Student: A tyrosine in a target loop lies against several side chains of this nanobody. The target is the N-terminal domain of a Terriglobia thiol:disulfide interchange protein, DsbD.

Target: MRAKLTVSILAAALAAAAQPVQVLSVSAPVRTAAKRGGEAKLKLTLKLKDGYHVNSHTPNDDYLIPLRISWEKGPLEPIETVFPKPRLEKYPFSAKPVSVFSGAFEVTARFRVAASAPAGIMALSGKLRYQACTETMCLPPKTIDVKAPVEVVP

Starting nanobody: QVQLVESGGGLVQAGGSLRLSCAASGFTLNGYNTHWYRQAPGKEREWVAAITPDGTSPHYADSVKGRFTISRDNAKNTVYLQMNSLKPEDTAVYYCNVNEIPFHRRMGEYWGQGTQVTVSS

Predicted complex (target, then binder):
């Protein structure tokens, strides 16, 4: 006697949540070379889709989520990350002007190359956190990966 | 475990009211800004309101100003969204979230199930 196995396929209808819109792109240099024990300097280009802005790295109200890059620990030790001067803009959703970036802008990252760093090409890795808004609505904050190749030379 | 749990959604007629709750476990809300977001079917999740840790500074999206009130009860470790004069366009799943300053960078990408609000015309 074979028992009939009724496979109740619980189709978890994964409600297809709308995929989060990614309105910020980051471009890194194709190659950056640096000596062991020296410094590397990388210019990242950040570009927002038209009609969007992000809170700057120095928002003027504490509930606003800042633009922030956090770098992964490794043979490339962060020294500083430099943002451009933000603009103050007035939006209907905020009583105060908001410190923002829009369009395309550069963020400069400086690193020390450890004397023990392996020679060759390695990836500098980080996380960029941002919150993008239009004039009338804000999206949830998003964290994206930032990667840039660095060639370590003896 | 760190959790935020939304509740209090339901079906309501246009012009009606609902009160949503955001209860925290595994941490205390009184150190963080707390936010409400909403997502209608086929639309981007959008910011609705925020409140400061001490409850003294509420902030609202323009679309809900004058109709919605955010508040907190730190003794109950809970944030509320009082929604009055509801419109069909307020129909969405509602989510709460905290500022990531005290959590790992990816906490803001964790979203629970939310609570459904449906406003019939």
């Amino acid at each position: 006697m074979r028992a009939k196995l009724t496979v109740s396929i619980l189709a978890a209808a994964l409600a297809a949540a709308a995929q989060p819109v990614q309105v910020l792109s980051v471009s890194a240099p194709v190659r950056t070379a640096a000596k062991r024990g020296g410094e590397a300097k990388l210019k990242l280009t950040l570009k927002l889709k038209d009609g969007y802005h992000v809170n700057s790295h120095t928002p003027n109200d504490d509930y606003l989520i800042p633009l922030r890059i956090s770098w992964e620990k490794g043979p490339l030790e962060p020294i500083e990350t430099v943002f451009p001067k933000p603009r103050l803009e007035k939006y209907p959703f905020s009583a105060k002007p908001v410190s923002v970036f829009s369009g395309a802008f550069e963020v400069t990252a400086r690193f020390r190359v450890a004397a023990s760093a392996p020679a060759g090409i390695m990836a500098l890795s980080g996380k960029l956190r941002y919150q993008a808004c239009t004039e009338t609505m804000c999206l949830p904050p998003k964290t994206i990966d930032v990667k840039a190749p660095v060639e370590v030379v003896p | 475990q760190v959790q935020l749990v939304e509740s209090g959604g339901g079906l309501v007629q246009a012009g009606g009211s609902l009160r949503l709750s955001c209860a925290a476990s595994g941490f205390t809300l009184n150190g963080y800004n707390t936010h409400w977001y909403r997502q209608a079917p086929g639309k981007e999740r959008e910011w609705v309101a925020a409140i400061t840790p001490d409850g003294t500074s509420p902030h609202y999206a323009d679309s809900v100003k004058g109709r919605f009130t955010i508040s907190r009860d730190n003794a109950k470790n809970t944030v509320y969204l009082q929604m009055n004069s509801l419109k069909p366009e307020d129909t969405a799943v509602y989510y709460c979230n905290v500022n990531e300053i005290p959590f790992h960078r990816r906490m803001g990408e964790y979203w629970g199930q939310g609570t459904q609000v449906t406003v019939s015309s």

Tutor: That is target Y63, numbering each chain sequentially, and binder N33, W47, A50 and H59 surround it. All structures and binding effects here are predictions, with no experiment behind them.

Student: With E109->Q in the binder's CDR3, is the complex more or less stable?

Tutor: Much less stable, in the prediction. The variant has no reliable placement on the target. The substitution removes a negative charge, but E109 has no lasting target contact, so the contacts don't explain this.

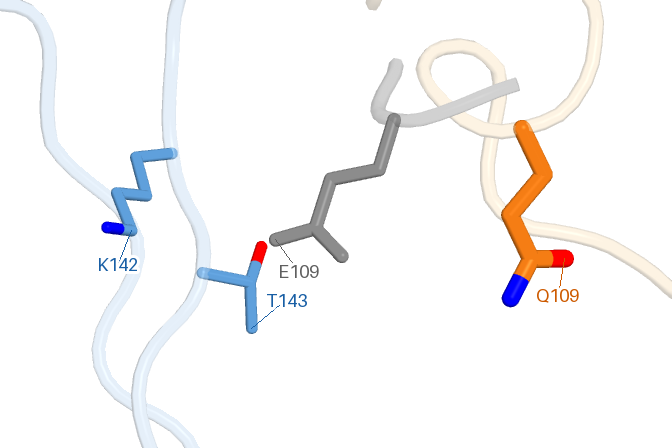
E109->Q overlaid on the earlier pose near target K142 and T143, with the old side chain gray, the new orange and the target blue. The close-ups each come from a single predicted structure, whose polar contacts are dashed; the text goes by what most predictions agree on, which may be fewer bonds.

Student: Do N99->T and R106->P, both in CDR3, tighten or loosen binding?

Tutor: They loosen predicted binding greatly. N99 grazes target Y63 and I65, while R106 sits near the like-charged target K127. Proline removes that repulsion but restricts the backbone. The variant finds no dependable pose, and either substitution could be responsible.

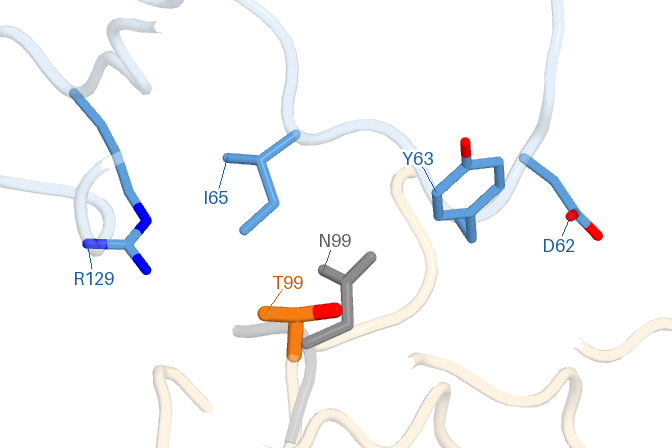
N99->T overlaid on the earlier pose, with target D62, Y63, I65 and R129.

Student: Sort G108->D in CDR3: stronger binder, weaker binder or no change?

Tutor: Stronger, as modelled. Glycine only brushes target R129. Aspartate rests against target P141 and hydrogen-bonds to both the backbone and side chain of T143, probably anchoring the loop. This becomes the working design.

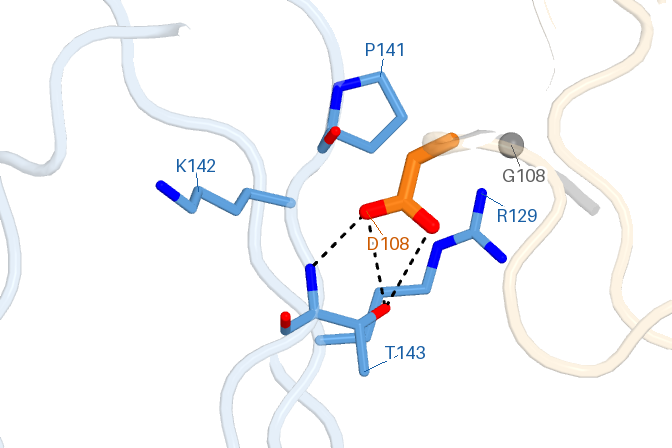
G108->D with target R129, P141, K142 and T143.

Student: Is binding gained or reduced with N99->G and E100->Q?

Tutor: Predicted binding is sharply reduced. N99 now lies against target I65 and P141, its backbone hydrogen-bonded to R129, which E100 just grazes. Losing both a side chain and a charge leaves the pose uncertain, and their effects can't be separated.

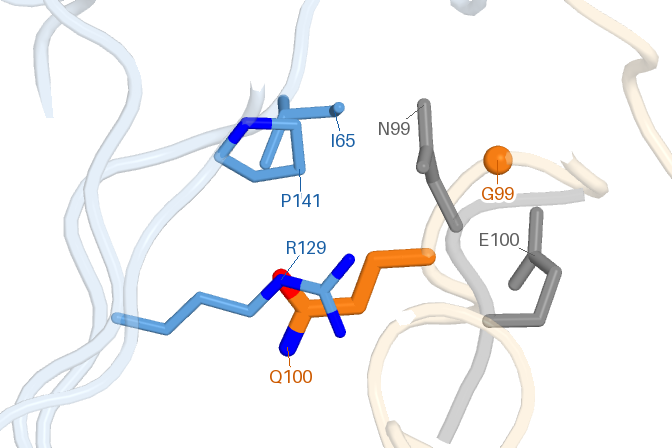
N99->G and E100->Q overlaid on the earlier pose, with target I65, R129 and P141.

Student: True or false: E109->D favors binding over the working design.

Tutor: False; it is expected to disfavor binding. Neither acid holds a steady target contact. Binder D108 gains a salt bridge to target R129, but framework E44 loses its hydrogen bond to the target V21 backbone, so the cost may be indirect.

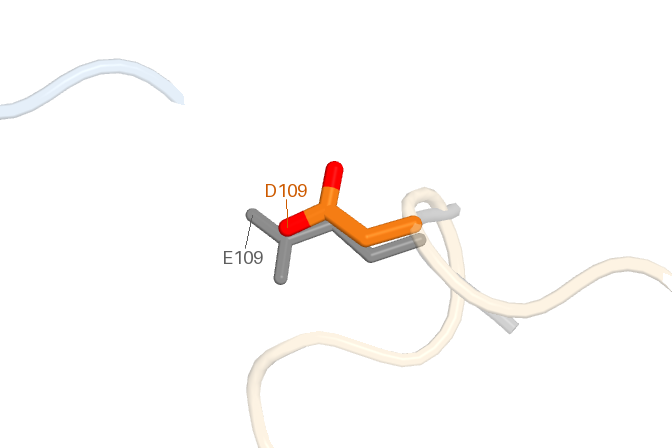
E109->D, with no target residue close enough to draw.

Student: Would P102->N in CDR3 make the complex more or less stable?

Tutor: Far less stable, by prediction. P102 has no persistent target contact, yet the variant has no well-defined pose. The contacts offer no explanation.

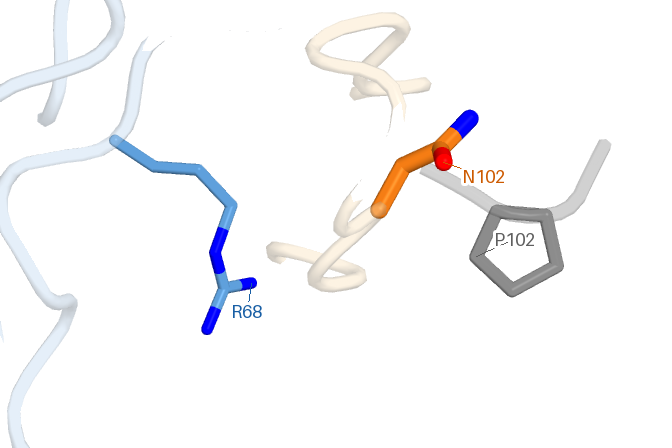
P102->N overlaid on the earlier pose, with target R68.

Student: Does T52->R in CDR2 tighten or loosen binding?

Tutor: It tightens it in the model. Threonine scarcely reaches target D62, whereas arginine lies along it and forms salt bridges with both target D61 and D62. A long, positive side chain suits this acidic loop. Binder Y37 also regains a hydrogen bond to target Q131, while N33 leaves Y63. R52 joins the working design.

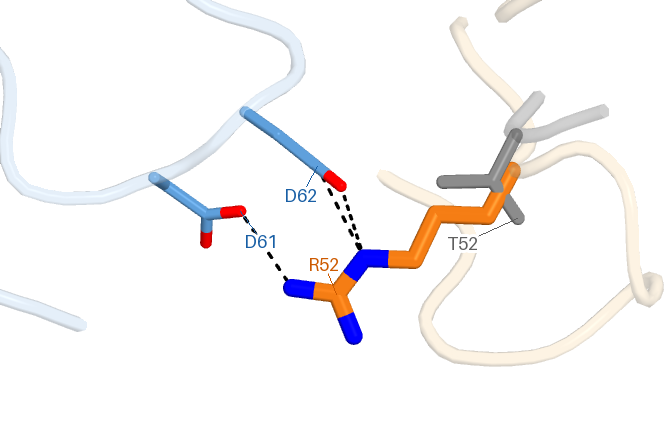
T52->R with target D61 and D62.

Student: Stronger, weaker or unchanged with N33->R in CDR1 and H59->E in CDR2?

Tutor: A much weaker predicted binder. R33 keeps the hydrogen bond to target D62's backbone and adds close contact there. E59 still meets Y63 but brings negative charge near target D61. The binder's Y37 loses its bond to Q131, and A50 leaves Y63. Repulsion is plausible, though neither substitution is isolated.

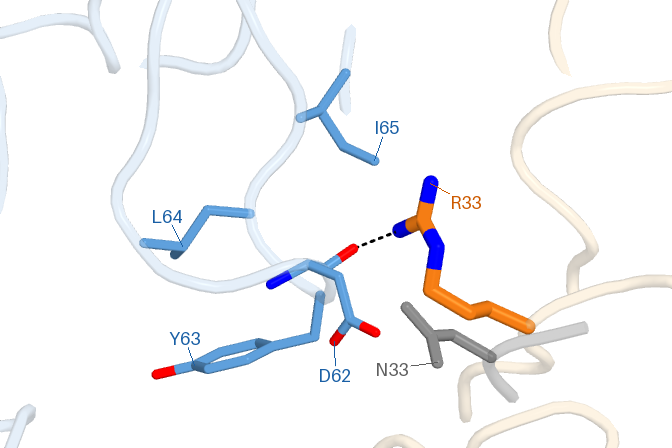
N33->R with target D62, Y63, L64 and I65.

Student: Is binding gained or reduced with P102->N and F103->D together?

Tutor: Gained, the prediction says. Neither position holds onto the target, before or after. However, binder N99 gains a hydrogen bond to target R129 and M107 settles against it, suggesting that CDR3 rearranges. P102->N alone fares badly, but in a design lacking R52, so F103->D can't take sole credit. Both carry forward.

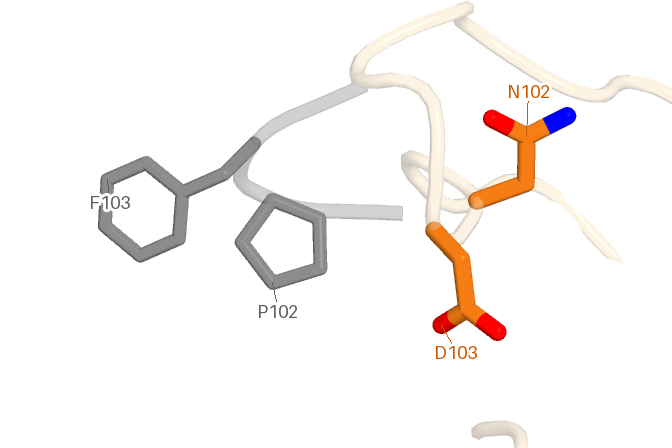
P102->N and F103->D, with the old binder overlaid on the new pose and no target residue close enough to draw.

Student: True or false: R52->L favors binding.

Tutor: False; predicted binding suffers heavily. Leucine cannot replace the salt bridges to target D61 and D62, and the variant has no convincing pose. Hydrophobic bulk seems a poor match for these acids.

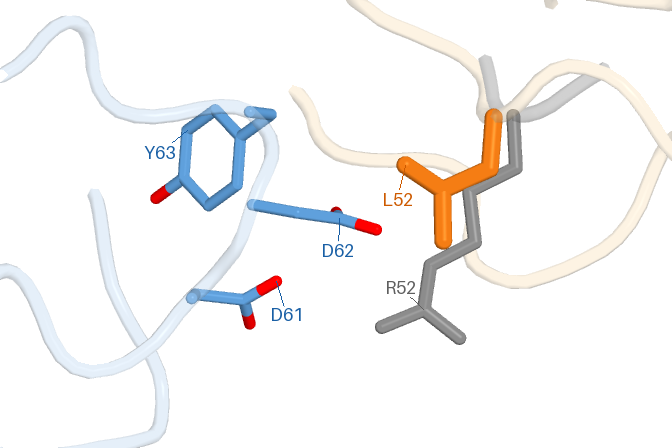
R52->L overlaid on the earlier pose, with target D61, D62 and Y63.

Student: With M107->D in CDR3, is the complex more or less stable?

Tutor: About equally stable, as computed. Methionine lies against target R68 and R129, while aspartate keeps no steady contact despite its complementary charge. That packing appears dispensable, though the working design keeps M107.

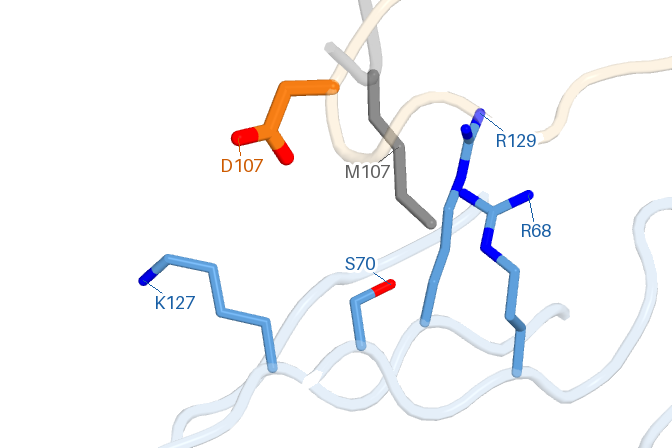
M107->D with target R68, S70, K127 and R129.

Student: Does E109->D tighten or loosen the current working design?

Tutor: Seemingly neither, in the model. E109 now forms a salt bridge with target R129, and aspartate preserves it, although binder N99 loses its hydrogen bond there. The same substitution can fare differently once its surroundings change. E109 stays.

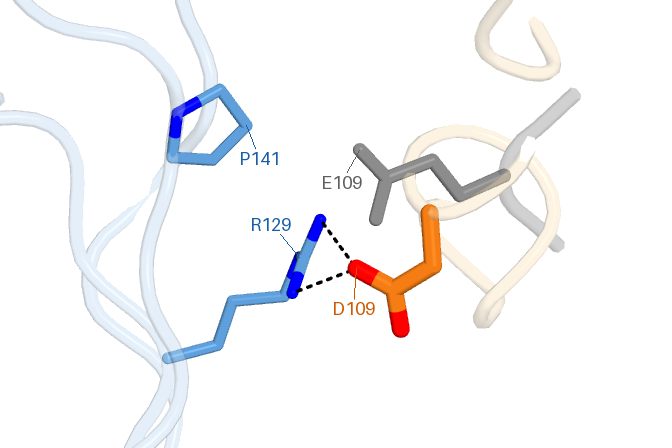
E109->D with target R129 and P141.

Student: Where do M107->G and E109->Q fall: stronger, weaker or unchanged?

Tutor: Much weaker, by prediction. Glycine gives up the packing against target R68 and only skims R129. Glutamine loses the salt bridge and just brushes P141. Since position 107 tolerates aspartate, the lost charge is the likelier cause, but glycine's flexibility could contribute.

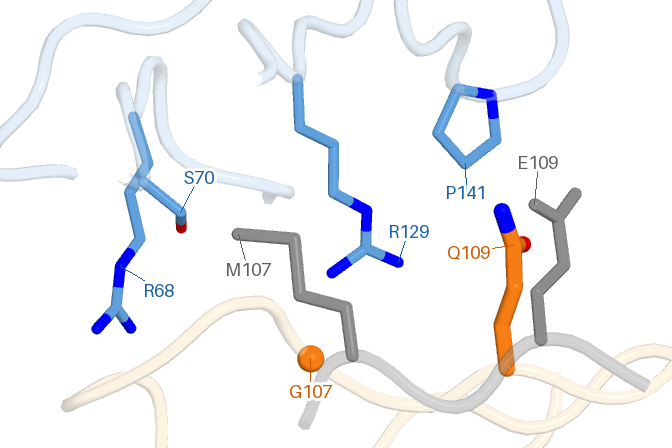
M107->G and E109->Q with target R68, S70, R129 and P141.

Student: Is binding gained or reduced with T56->S in CDR2?

Tutor: Neither; predicted binding is about the same. Neither residue engages the target steadily, so the missing methyl group probably matters little. T56 stays.

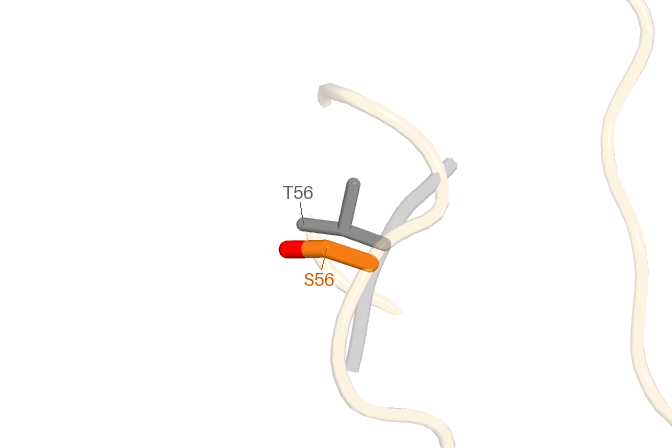
T56->S, with no target residue close enough to draw.

Student: True or false: R52->N favors binding.

Tutor: False; it is expected to disfavor binding strongly. Asparagine loses both salt bridges and, like the original threonine, hardly reaches target D62. Polarity alone apparently can't replace arginine's length and charge.

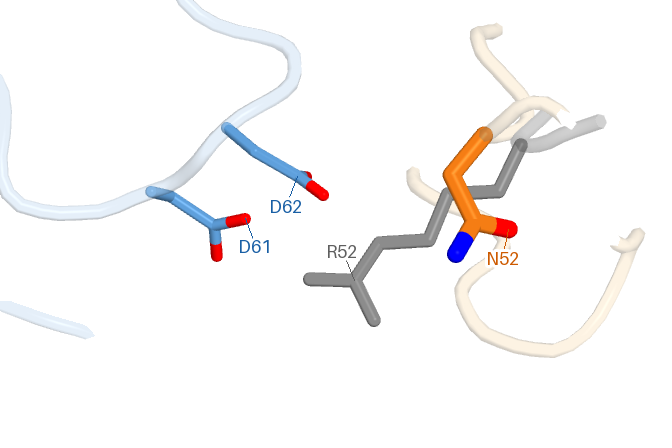
R52->N with target D61 and D62.

Student: Would H59->S leave the complex more or less stable?

Tutor: Less stable, in the prediction. Both residues touch target Y63, but serine probably covers less of its ring than histidine does. H59 stays.

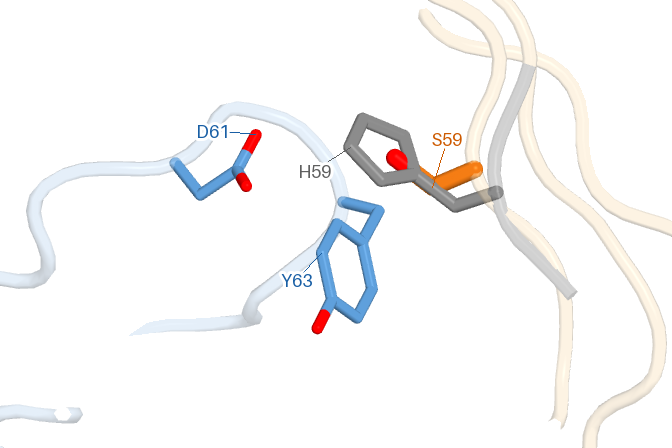
H59->S with target D61 and Y63.

Student: Which design comes out best overall?

Tutor: The one carrying T52->R, P102->N, F103->D and G108->D. It is predicted to bind far better than the start, with a confidently modelled interface, although D108's earlier contacts no longer appear.

Final nanobody: QVQLVESGGGLVQAGGSLRLSCAASGFTLNGYNTHWYRQAPGKEREWVAAIRPDGTSPHYADSVKGRFTISRDNAKNTVYLQMNSLKPEDTAVYYCNVNEINDHRRMDEYWGQGTQVTVSS

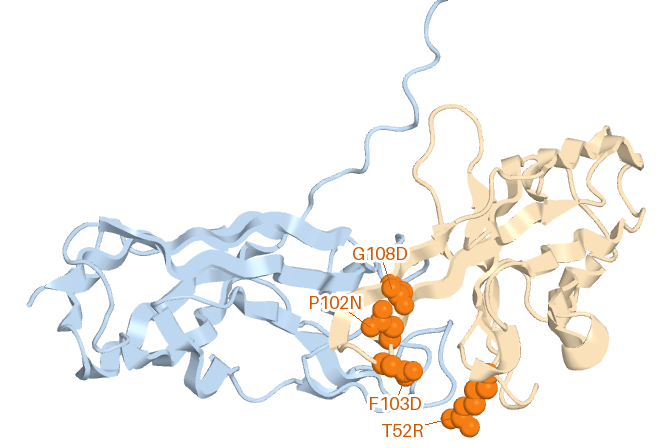
The whole final complex, with the target pale blue, the binder pale orange and side chains that differ from the start as orange spheres.

Student: What does this target want from a binder?

Tutor: The predictions favor arginine at binder position 52, reaching target D61 and D62, and an acid at 109 facing target R129, to which N99 also hydrogen-bonds. They favor histidine over serine at 59, enclosing target Y63 alongside binder H35, W47 and A50.

The framework carries much of the remaining interface, though no variant changes it. Binder Y37, R45 and W111 cover target P140, and Y37 hydrogen-bonds to Q131. Binder W47 pairs backbones with target C138, E44 meets V21 and L139, and the binder's own D62 and K65 engage target P92.

Positions 56 and 107 show some tolerance. The predictions argue against leucine or asparagine at 52, glutamine at 109 and, more tentatively, an acid at 59 near target D61. They also call for care in CDR3, where even residues without target contacts can change predicted binding greatly.